The binder, an antibody Fv, covered a surface of strands, loops and neighbouring helices on an HTH MarR-type domain-containing protein from Spartinivicinus. All structures and binding outcomes here were computed, and none was checked by experiment.

Target sequence: MSDLKTDSLTSALQVFRDIDPSLTIDQLIVLLTLGKEGPLRSADIKQKLNLSHHNFADVIEPLFNGHTIRKQSNASFIESGTYADDHRQRVVYVNDDGMKVLKTALSHLS

Starting Fv: VH: QVQLQQSGPELVRPGASVKMSCKASGYDFDYSYIHWVKQRPGQALEWIGMILYFNSFWTLNQKFRGKATLNVDKSSNTAYMQLSSLTSEDSAVYYCARSESGRLYWGQGTTLTVSS VL: DIQMTQSPASLSASVGETVTITCRASENVNNRLTWYQQKQGKSPQLLVYNANNLAEGVPSRFSGSGSGTQFSLKINSLQPEDFGGYFCQHRYDASLTFGGGTKLEVK

A model of the two together, with the target as the first chain:
Amino acid sequence: MSDLKTDSLTSALQVFRDIDPSLTIDQLIVLLTLGKEGPLRSADIKQKLNLSHHNFADVIEPLFNGHTIRKQSNASFIESGTYADDHRQRVVYVNDDGMKVLKTALSHLS
Amino acid sequence: QVQLQQSGPELVRPGASVKMSCKASGYDFDYSYIHWVKQRPGQALEWIGMILYFNSFWTLNQKFRGKATLNVDKSSNTAYMQLSSLTSEDSAVYYCARSESGRLYWGQGTTLTVSS
Amino acid sequence: DIQMTQSPASLSASVGETVTITCRASENVNNRLTWYQQKQGKSPQLLVYNANNLAEGVPSRFSGSGSGTQFSLKINSLQPEDFGGYFCQHRYDASLTFGGGTKLEVK
């Protein structure tokens, strides 16, 4: 088993920890899923992550509003919007701050 | 540093359509937001819409629904905006801008003149 | 929809003076406000992001301040190259909102 994969993963996770050490594993999975497959509807995120009994708001809300601890950054990682040709279809996607973090973290895995 | 190169000036007749381009050089658009913005002479900037380069998700200011269409071509690292049913009110400079952490980096603009 | 009210719309000042331009947001935008300079006939150039961070290469005579709903751009000791247009910008999700702009003219 190669130590290179372990070092690469540790480096990628360190990027997330340096930005917000309170990010949970579920939140990282949401960011990665949206980065790869987004935009997605909230229902699709819930289904993909099997969050049917888990409070979706507890996982997703800090990603919209950033860390909630006092005197912390107001950075957000995801946004919502509507398709230009279907205003009834609201979706969630990774914003530019979130994409920068994902790109930086993933660069360690290449 | 990313350099955004927009297509040249356009002179068109009312009722026509026009397609403008915005090409990144020295940097892959990749996960970038690409915004399109209108500025009539002596007036404030007006947001038209945004497209996510990676997945082509795009959204518009409701004012431009039916007027603007946004697209990307990943093989040429280029974003496009098409404006339809042109009137004199569409005469303006049109900017593309990429977003990075809430900061916009602007192309040089494309001047559109709609005249009979 | 968040509205950005920028004032003044025009401002006359002399080289060496200090000027302040303001933007007011209709809702709390935290520190998510950006200032741009736009010379006549040119594309906008980034000055200040996240309310108070100077962009690369921007002279230290420029400063931004504020949070929530009230924001200011201050230019100390105006230089000849500082005359032109200025505007604020806020982003909410995909949408951009621009202030109405300020034309800074030489007195």

Binder residues are marked HC (heavy chain) or LC (light chain) and numbered sequentially along each chain; unmarked residues belong to the target. Each step mutated the incumbent, the best design up to that point, and was judged against it.

## Step 1: HC Y33N + LC Y92F

HC Tyr33, in CDR-H1, hydrogen-bonded to Glu79 and the backbone of Val94 and Asp96, and lay against Tyr93, Asn95 and Asp96. LC Tyr92 had no lasting contact. With both mutations, predicted binding appeared enhanced, and this design became the incumbent.

HC Asn33 kept only packing on Asp96, LC Phe92 stayed off the target, and HC Ser101 gained a backbone hydrogen bond to Asp97. The contacts did not readily explain the improvement.

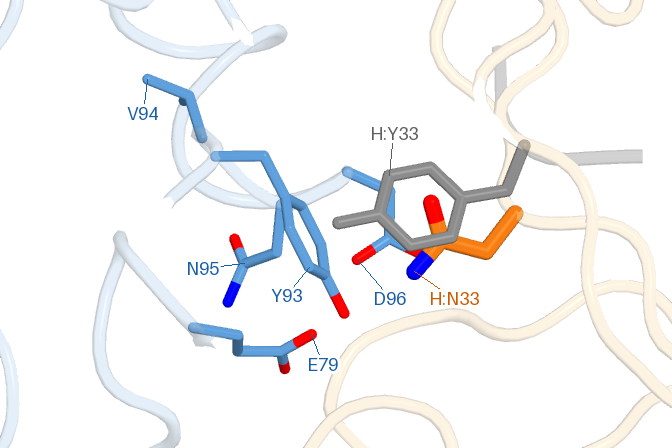
HC Y33N near Glu79, Tyr93 and Asp96, with the old side chain gray, the new one orange and target residues blue. Only one of the repeated predictions is pictured each time, with dashes for its possible hydrogen bonds; some don't hold up in repeat predictions, and the text doesn't count them.

## Step 2: LC N31I + D93N

LC Asn31 had no steady partner, while LC Asp93, in CDR-L3, hydrogen-bonded to Ser80 and pressed against the similarly charged Glu79. For predicted binding, the pair was neutral, and the incumbent stayed.

LC Ile31 reached Gln72, and LC Asn93 still engaged Glu79 and Ser80. Removing the charge brought no evident reward, suggesting that the repulsion had cost little.

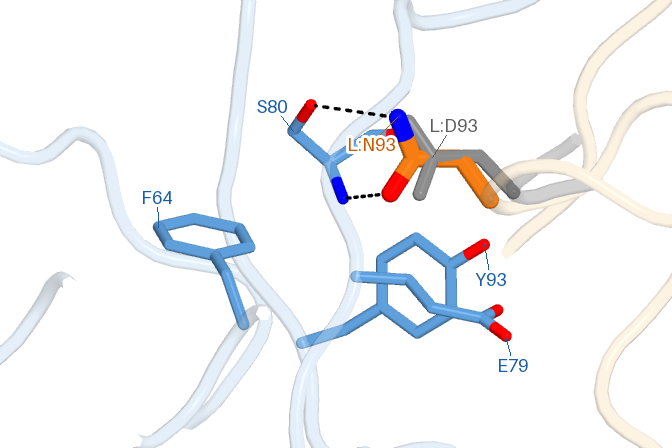
LC D93N beside Glu79 and Ser80.

## Step 3: HC F57W + T59N

In CDR-H2, HC Phe57 rested on Pro39, Thr82, Tyr83, Val91 and Tyr93, and HC Thr59 hydrogen-bonded to the Thr82 backbone. As I read the prediction, these mutations were a loss for binding, and they were dropped.

HC Trp57 additionally touched Gly81, and HC Asn59 added a bond to Thr82, but HC contacts with Asp96 and Asp97 were lost. The bulkier ring may have unsettled the fit elsewhere.

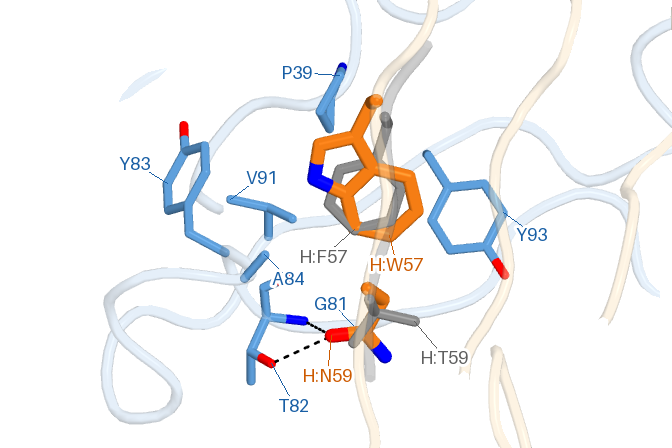
HC F57W + T59N among Pro39, Thr82, Tyr83 and Tyr93.

## Step 4: LC R91S + D93N

LC Arg91 formed a salt bridge with Glu79, and LC Asp93 contacted Glu79 and Ser80. In their mutated form, modelled binding appeared diminished, so the incumbent stood.

LC Ser91 had no steady contact, and LC Asn93 only grazed Glu79. Since LC D93N had been tolerated in step 2, the lost salt bridge was the likelier cause.

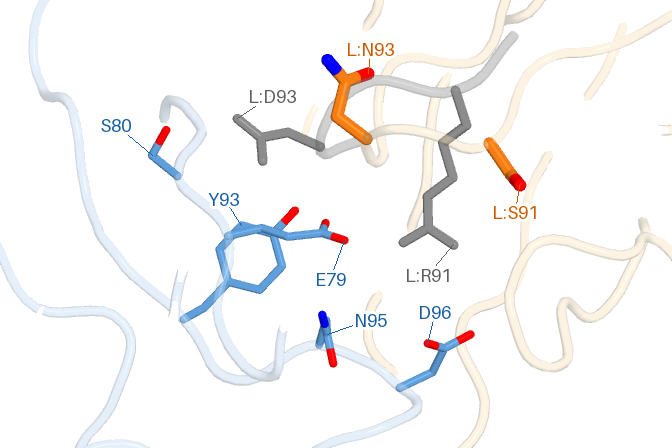
LC R91S + D93N near Glu79, Ser80 and Asp96.

## Step 5: HC W58T + LC R91S

HC Trp58 lay against Ala84 and shared a backbone hydrogen bond with it; LC Arg91 paired with Glu79. For computed binding, the combination was detrimental and was discarded.

HC Thr58 kept the backbone bond, which needs no particular side chain, but lost the packing. LC Ser91 again made no lasting contact. Suspicion fell once more on the missing arginine, though the tryptophan may also have mattered.

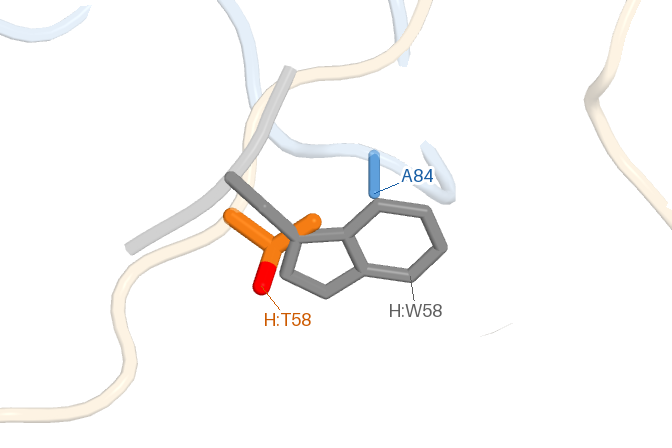
HC W58T next to Ala84.

## Step 6: HC S32Y + N55H

HC Ser32 brushed Asp96, and HC Asn55 hydrogen-bonded to the Gly38 backbone. The way I see it, this pair was a predicted gain for binding, and it became the incumbent.

HC Tyr32 found no steady partner. HC His55 bonded to the backbones of Gly35 and Gly38 and nestled against both, along with Pro39 and Met99. Glycines leave their backbone accessible to a flat, polar ring, which plausibly explained the gain, although neither mutation was tried alone.

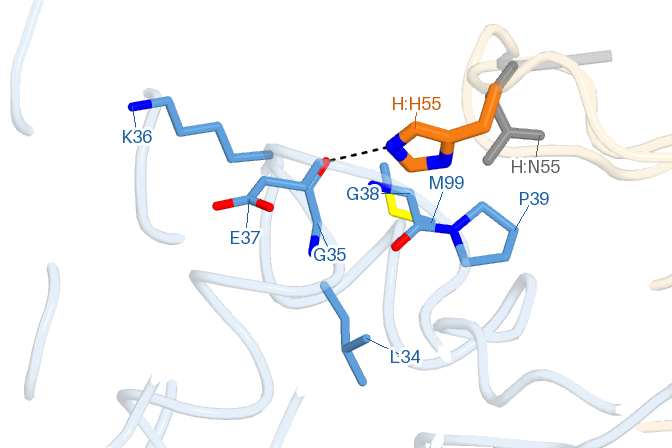
HC N55H beside Gly35, Gly38, Pro39 and Met99.

## Step 7: HC S99R + S101P

In CDR-H3, HC Ser99 hydrogen-bonded to Asp96, and HC Ser101 bonded to Asp97 through both backbone and side chain. With these mutations, predicted binding appeared sharply diminished, and the incumbent remained.

The binder shifted on the target. HC Arg99 merely skimmed the aspartates, and HC Pro101 packed on Asp97 without bonding. Proline has neither a hydroxyl nor a backbone NH to donate, and arginine may have been too large.

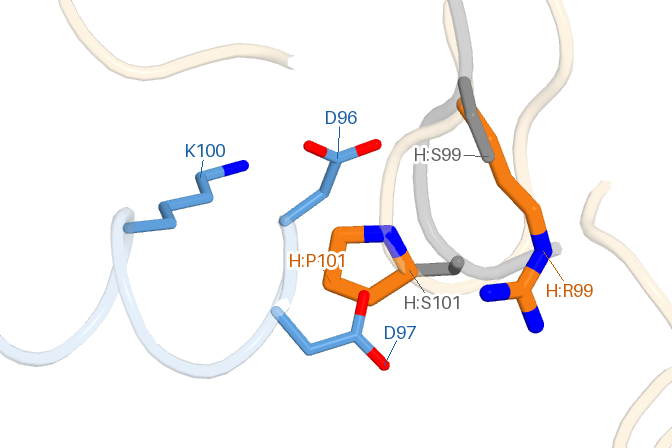
HC S99R + S101P near Asp96, Asp97 and Lys100.

## Step 8: LC R32Q + L96H

LC Arg32, in CDR-L1, hydrogen-bonded to Asn65 and lay against it, while LC Leu96 had no regular contact. For modelled binding, the pair was strongly detrimental and was rejected.

LC Gln32 only grazed Asn74 and Ser76, LC His96 hardly reached Glu79, and some packing on Lys100, Gly81 and Glu79 disappeared. These scattered changes did not clearly account for so large a drop.

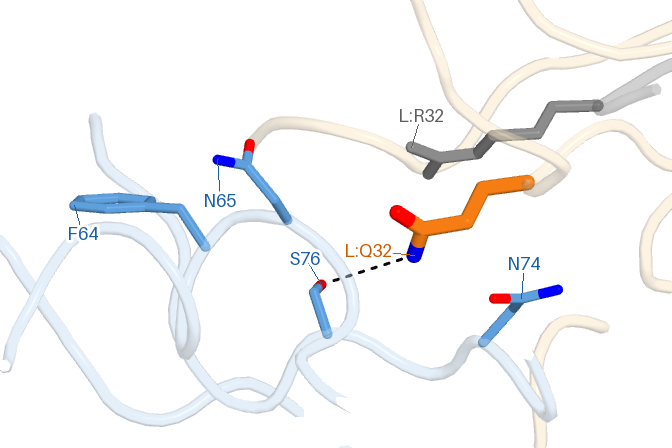
LC R32Q near Asn65, Asn74 and Ser76.

## Step 9: HC Y31F + LC R32K

HC Tyr31 leaned on the helix bearing Met99, Lys100 and Lys103, and LC Arg32 held Asn65. By my reading of the prediction, these mutations were a non-event for binding, leaving the incumbent in place.

Neither HC Phe31 nor LC Lys32 kept a steady contact, so the original contacts seemed dispensable. That also argued against the loss of Asn65 as the whole explanation for step 8.

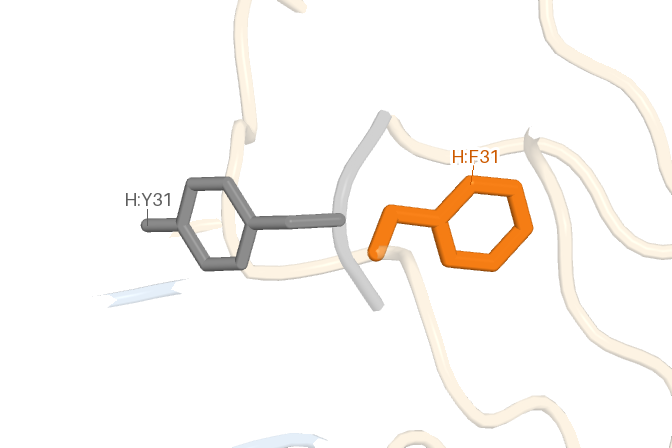
HC Y31F, with the old binder laid onto the new pose and no target residue close enough to draw.

## Step 10: HC Y31L + LC R32Y

The same residues were mutated again: HC Tyr31 on the Met99 helix and LC Arg32 at Asn65. In the presence of this pair, computed binding appeared unaffected, and nothing was carried forward.

HC Leu31 lost steady contact, and LC Tyr32 just brushed Asn65 and Ser73. HC Tyr32, however, settled onto Asp96, Met99 and Lys100, perhaps covering for its neighbour.

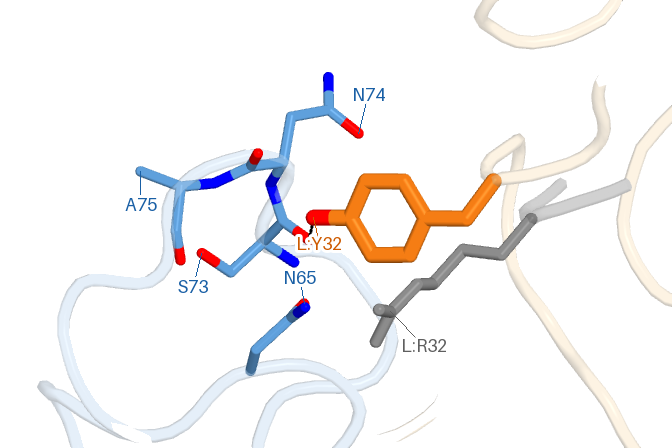
LC R32Y near Asn65, Ser73 and Asn74.

## Step 11: HC F57M + S99K

HC Phe57 spanned Pro39, Gly81, Thr82, Tyr83, Val91 and Tyr93, and HC Ser99 bonded to Asp96. For predicted binding, the combination was severely detrimental and was set aside.

HC Met57 retained only Pro39 and Tyr83, while HC Lys99 exchanged the Asp96 bond for a salt bridge with Glu79. A flexible chain probably covered this broad patch less well than a ring, and a long residue at HC 99 may again have fitted poorly.

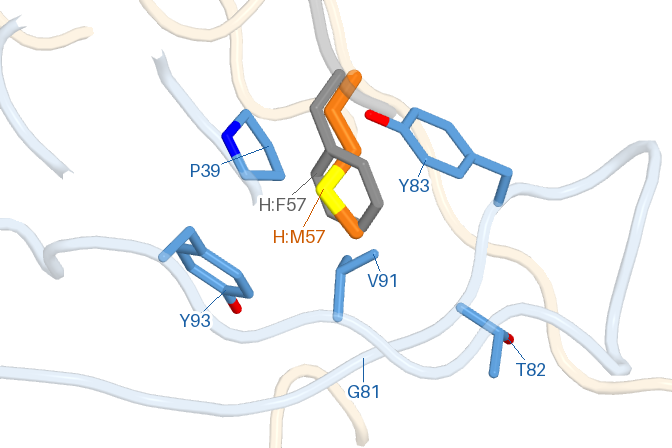
HC F57M among Pro39, Tyr83, Val91 and Tyr93.

## Step 12: HC Y31L + LC D93E

HC Tyr31 touched Met99, Lys100 and Lys103; LC Asp93 touched Glu79 and bonded to Ser80. To my eye, the modelled result was a non-event for binding, and the incumbent held.

HC Leu31 lost its hold, with HC Tyr32 again taking up Met99 and Lys100. The longer LC Glu93 kept its partners and formed a salt bridge with Arg90. An exposed ion pair competes with water, which may explain the lack of net benefit.

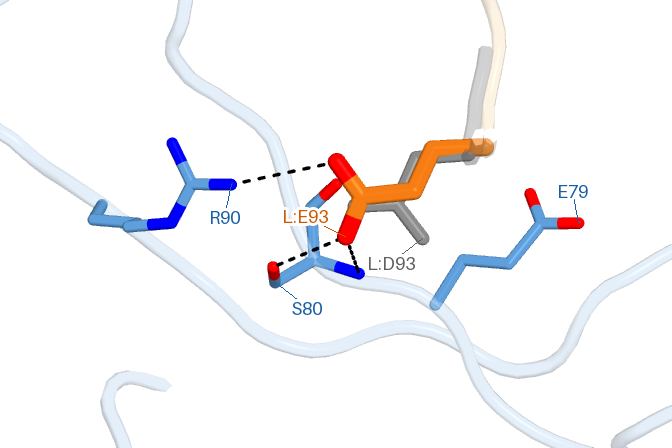
LC D93E with Glu79, Ser80 and Arg90.

## Step 13: LC R91S + D93N

The mutations of step 4 returned on an incumbent whose LC Arg91 bridged both Glu79 and Asp96, with LC Asp93 still at Glu79 and Ser80. With them, predicted binding appeared greatly diminished, and they were again dropped.

Neither new residue held a contact, and a fresh salt bridge from LC Arg32 to Asp97 did not rescue the design. The steeper fall may have reflected the arginine's larger role in this incumbent.

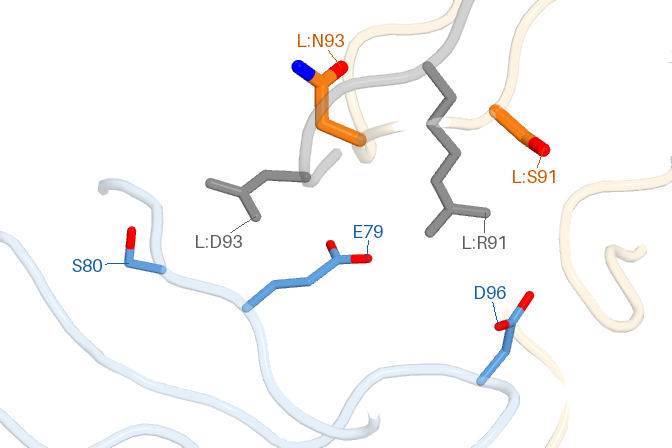
LC R91S + D93N near Glu79, Ser80 and Asp96.

## Step 14: HC Y31H + F54R

HC Tyr31 lay along Met99, Lys100 and Lys103, and HC Phe54 also rested on Met99. For computed binding, the pair was detrimental, so the incumbent was kept.

HC His31 retained Met99 and Lys100, and HC Arg54 retained Met99, but HC His55 lost its packing on Gly35. Because HC 31 had tolerated other replacements, the arginine was the likelier culprit, bringing positive charge to a lysine-bearing helix.

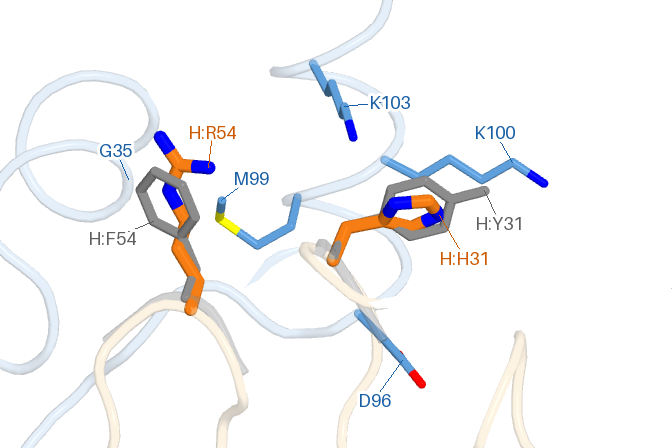
HC Y31H + F54R near Met99, Lys100 and Lys103.

## Step 15: HC M50Y + LC A94M

HC Met50 packed against Tyr93, while LC Ala94 lightly touched Tyr93 and Glu79. As I read the prediction, these mutations were a heavy loss for binding, and they went no further.

HC Tyr50 and LC Met94 both contacted Tyr93, and the methionine also reached Gly81. HC Phe57 lost those same partners, suggesting that the enlarged side chains had crowded it out.

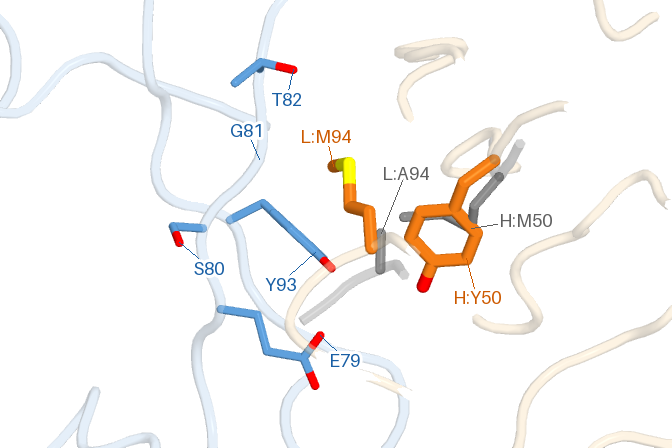
HC M50Y + LC A94M around Gly81 and Tyr93.

## Step 16: HC N33Y + LC L96H

HC Asn33 now only skimmed Asn95 and Asp96, and LC Leu96 had no steady partner. With the original tyrosine restored and the histidine added, predicted binding appeared enhanced, giving a new incumbent.

The pose shifted. HC Tyr33 bonded to the Val94 backbone and packed on Asn95 and Asp96, LC His96 hydrogen-bonded to Glu79, and HC Asp28 gained a salt bridge with Lys103. Tyrosine had been removed in a favorable step and LC L96H included in an unfavorable one, so their value probably depended on their surroundings.

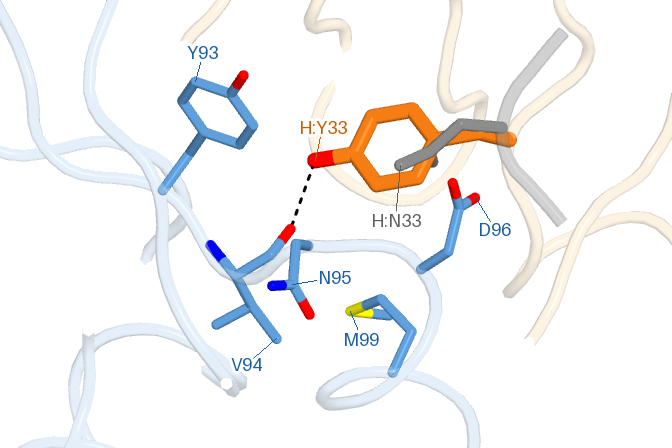
HC N33Y beside Val94, Asn95 and Asp96.

## Step 17: HC E100D + LC N31I

HC Glu100 formed a salt bridge with Lys100, and LC Asn31 brushed Asn65 and Asn74. For modelled binding, the pair was neutral and was not adopted.

The shorter HC Asp100 preserved the bridge, and LC Ile31 rested on Asn74, while HC Tyr32 slipped off Lys100. Either acid seemed able to serve the lysine.

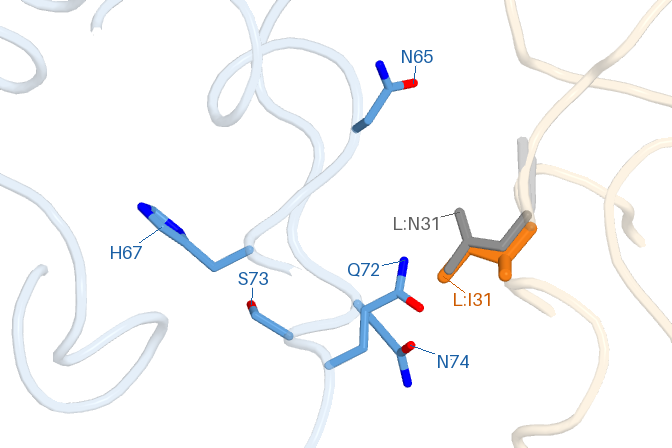
LC N31I near Asn65, Gln72 and Asn74.

## Step 18: HC S99E + LC D93E

HC Ser99 lightly touched Asp96, and LC Asp93 grazed Glu79, Ser80, Arg90 and Tyr93. The way I see it, this combination was a large predicted loss for binding, and the incumbent survived.

LC Glu93 touched Ser80 and bridged to Arg90, as in the neutral step 12. HC Glu99 put negative charge beside Asp96, which lost its hydrogen bond from HC His35. Repulsion and bulk at HC 99 were therefore the likelier causes.

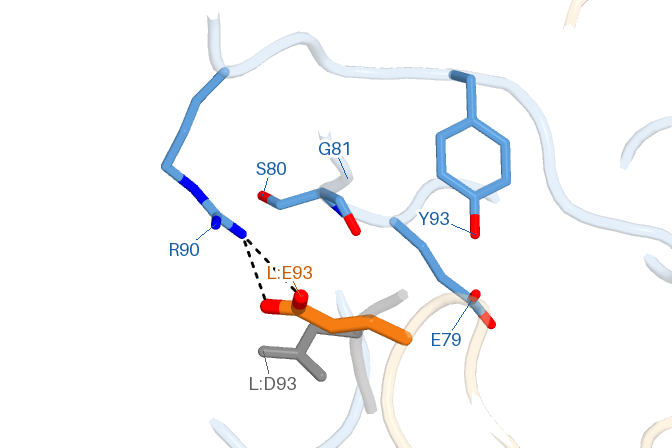
LC D93E near Glu79, Ser80 and Arg90.

## What the predictions favor

The best design came from step 16, with a confidently modelled interface and far better predicted binding than the start. It carried HC S32Y + N55H and LC Y92F + L96H, with HC 33 back to tyrosine.

Final Fv: VH: QVQLQQSGPELVRPGASVKMSCKASGYDFDYYYIHWVKQRPGQALEWIGMILYFHSFWTLNQKFRGKATLNVDKSSNTAYMQLSSLTSEDSAVYYCARSESGRLYWGQGTTLTVSS VL: DIQMTQSPASLSASVGETVTITCRASENVNNRLTWYQQKQGKSPQLLVYNANNLAEGVPSRFSGSGSGTQFSLKINSLQPEDFGGYFCQHRFDASHTFGGGTKLEVK

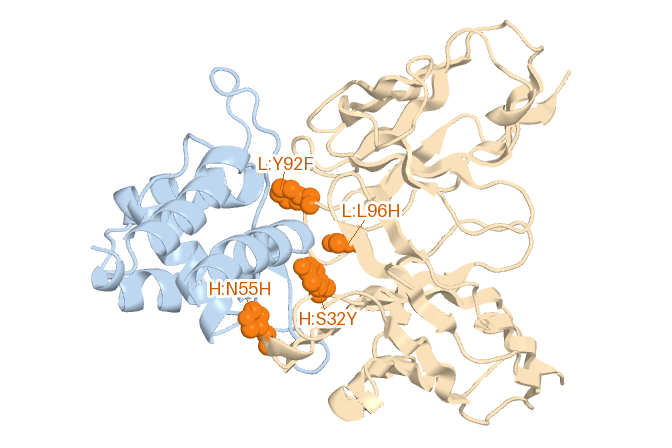
The final complex, with the target pale blue, the binder pale orange and side chains that differ from the start as orange spheres.

Mutations always came in pairs, so preferences at single positions remain inferences. At the acidic patch of Glu79, Asp96 and Asp97, the predictions favor arginine at LC 91 and small serines at HC 99 and HC 101, supported in the final pose by HC Tyr33, HC His35 and LC His96. They favor phenylalanine at HC 57 over Pro39, Tyr83 and Tyr93, histidine at HC 55 against Gly35 and Gly38, and acids facing Lys100 and Lys103. HC 31, LC 31 and LC 93 look more forgiving.

They argue against removing LC Arg91, placing long charged residues of either sign at HC 99 or proline at HC 101, putting arginine at HC 54, and adding bulk around Tyr93.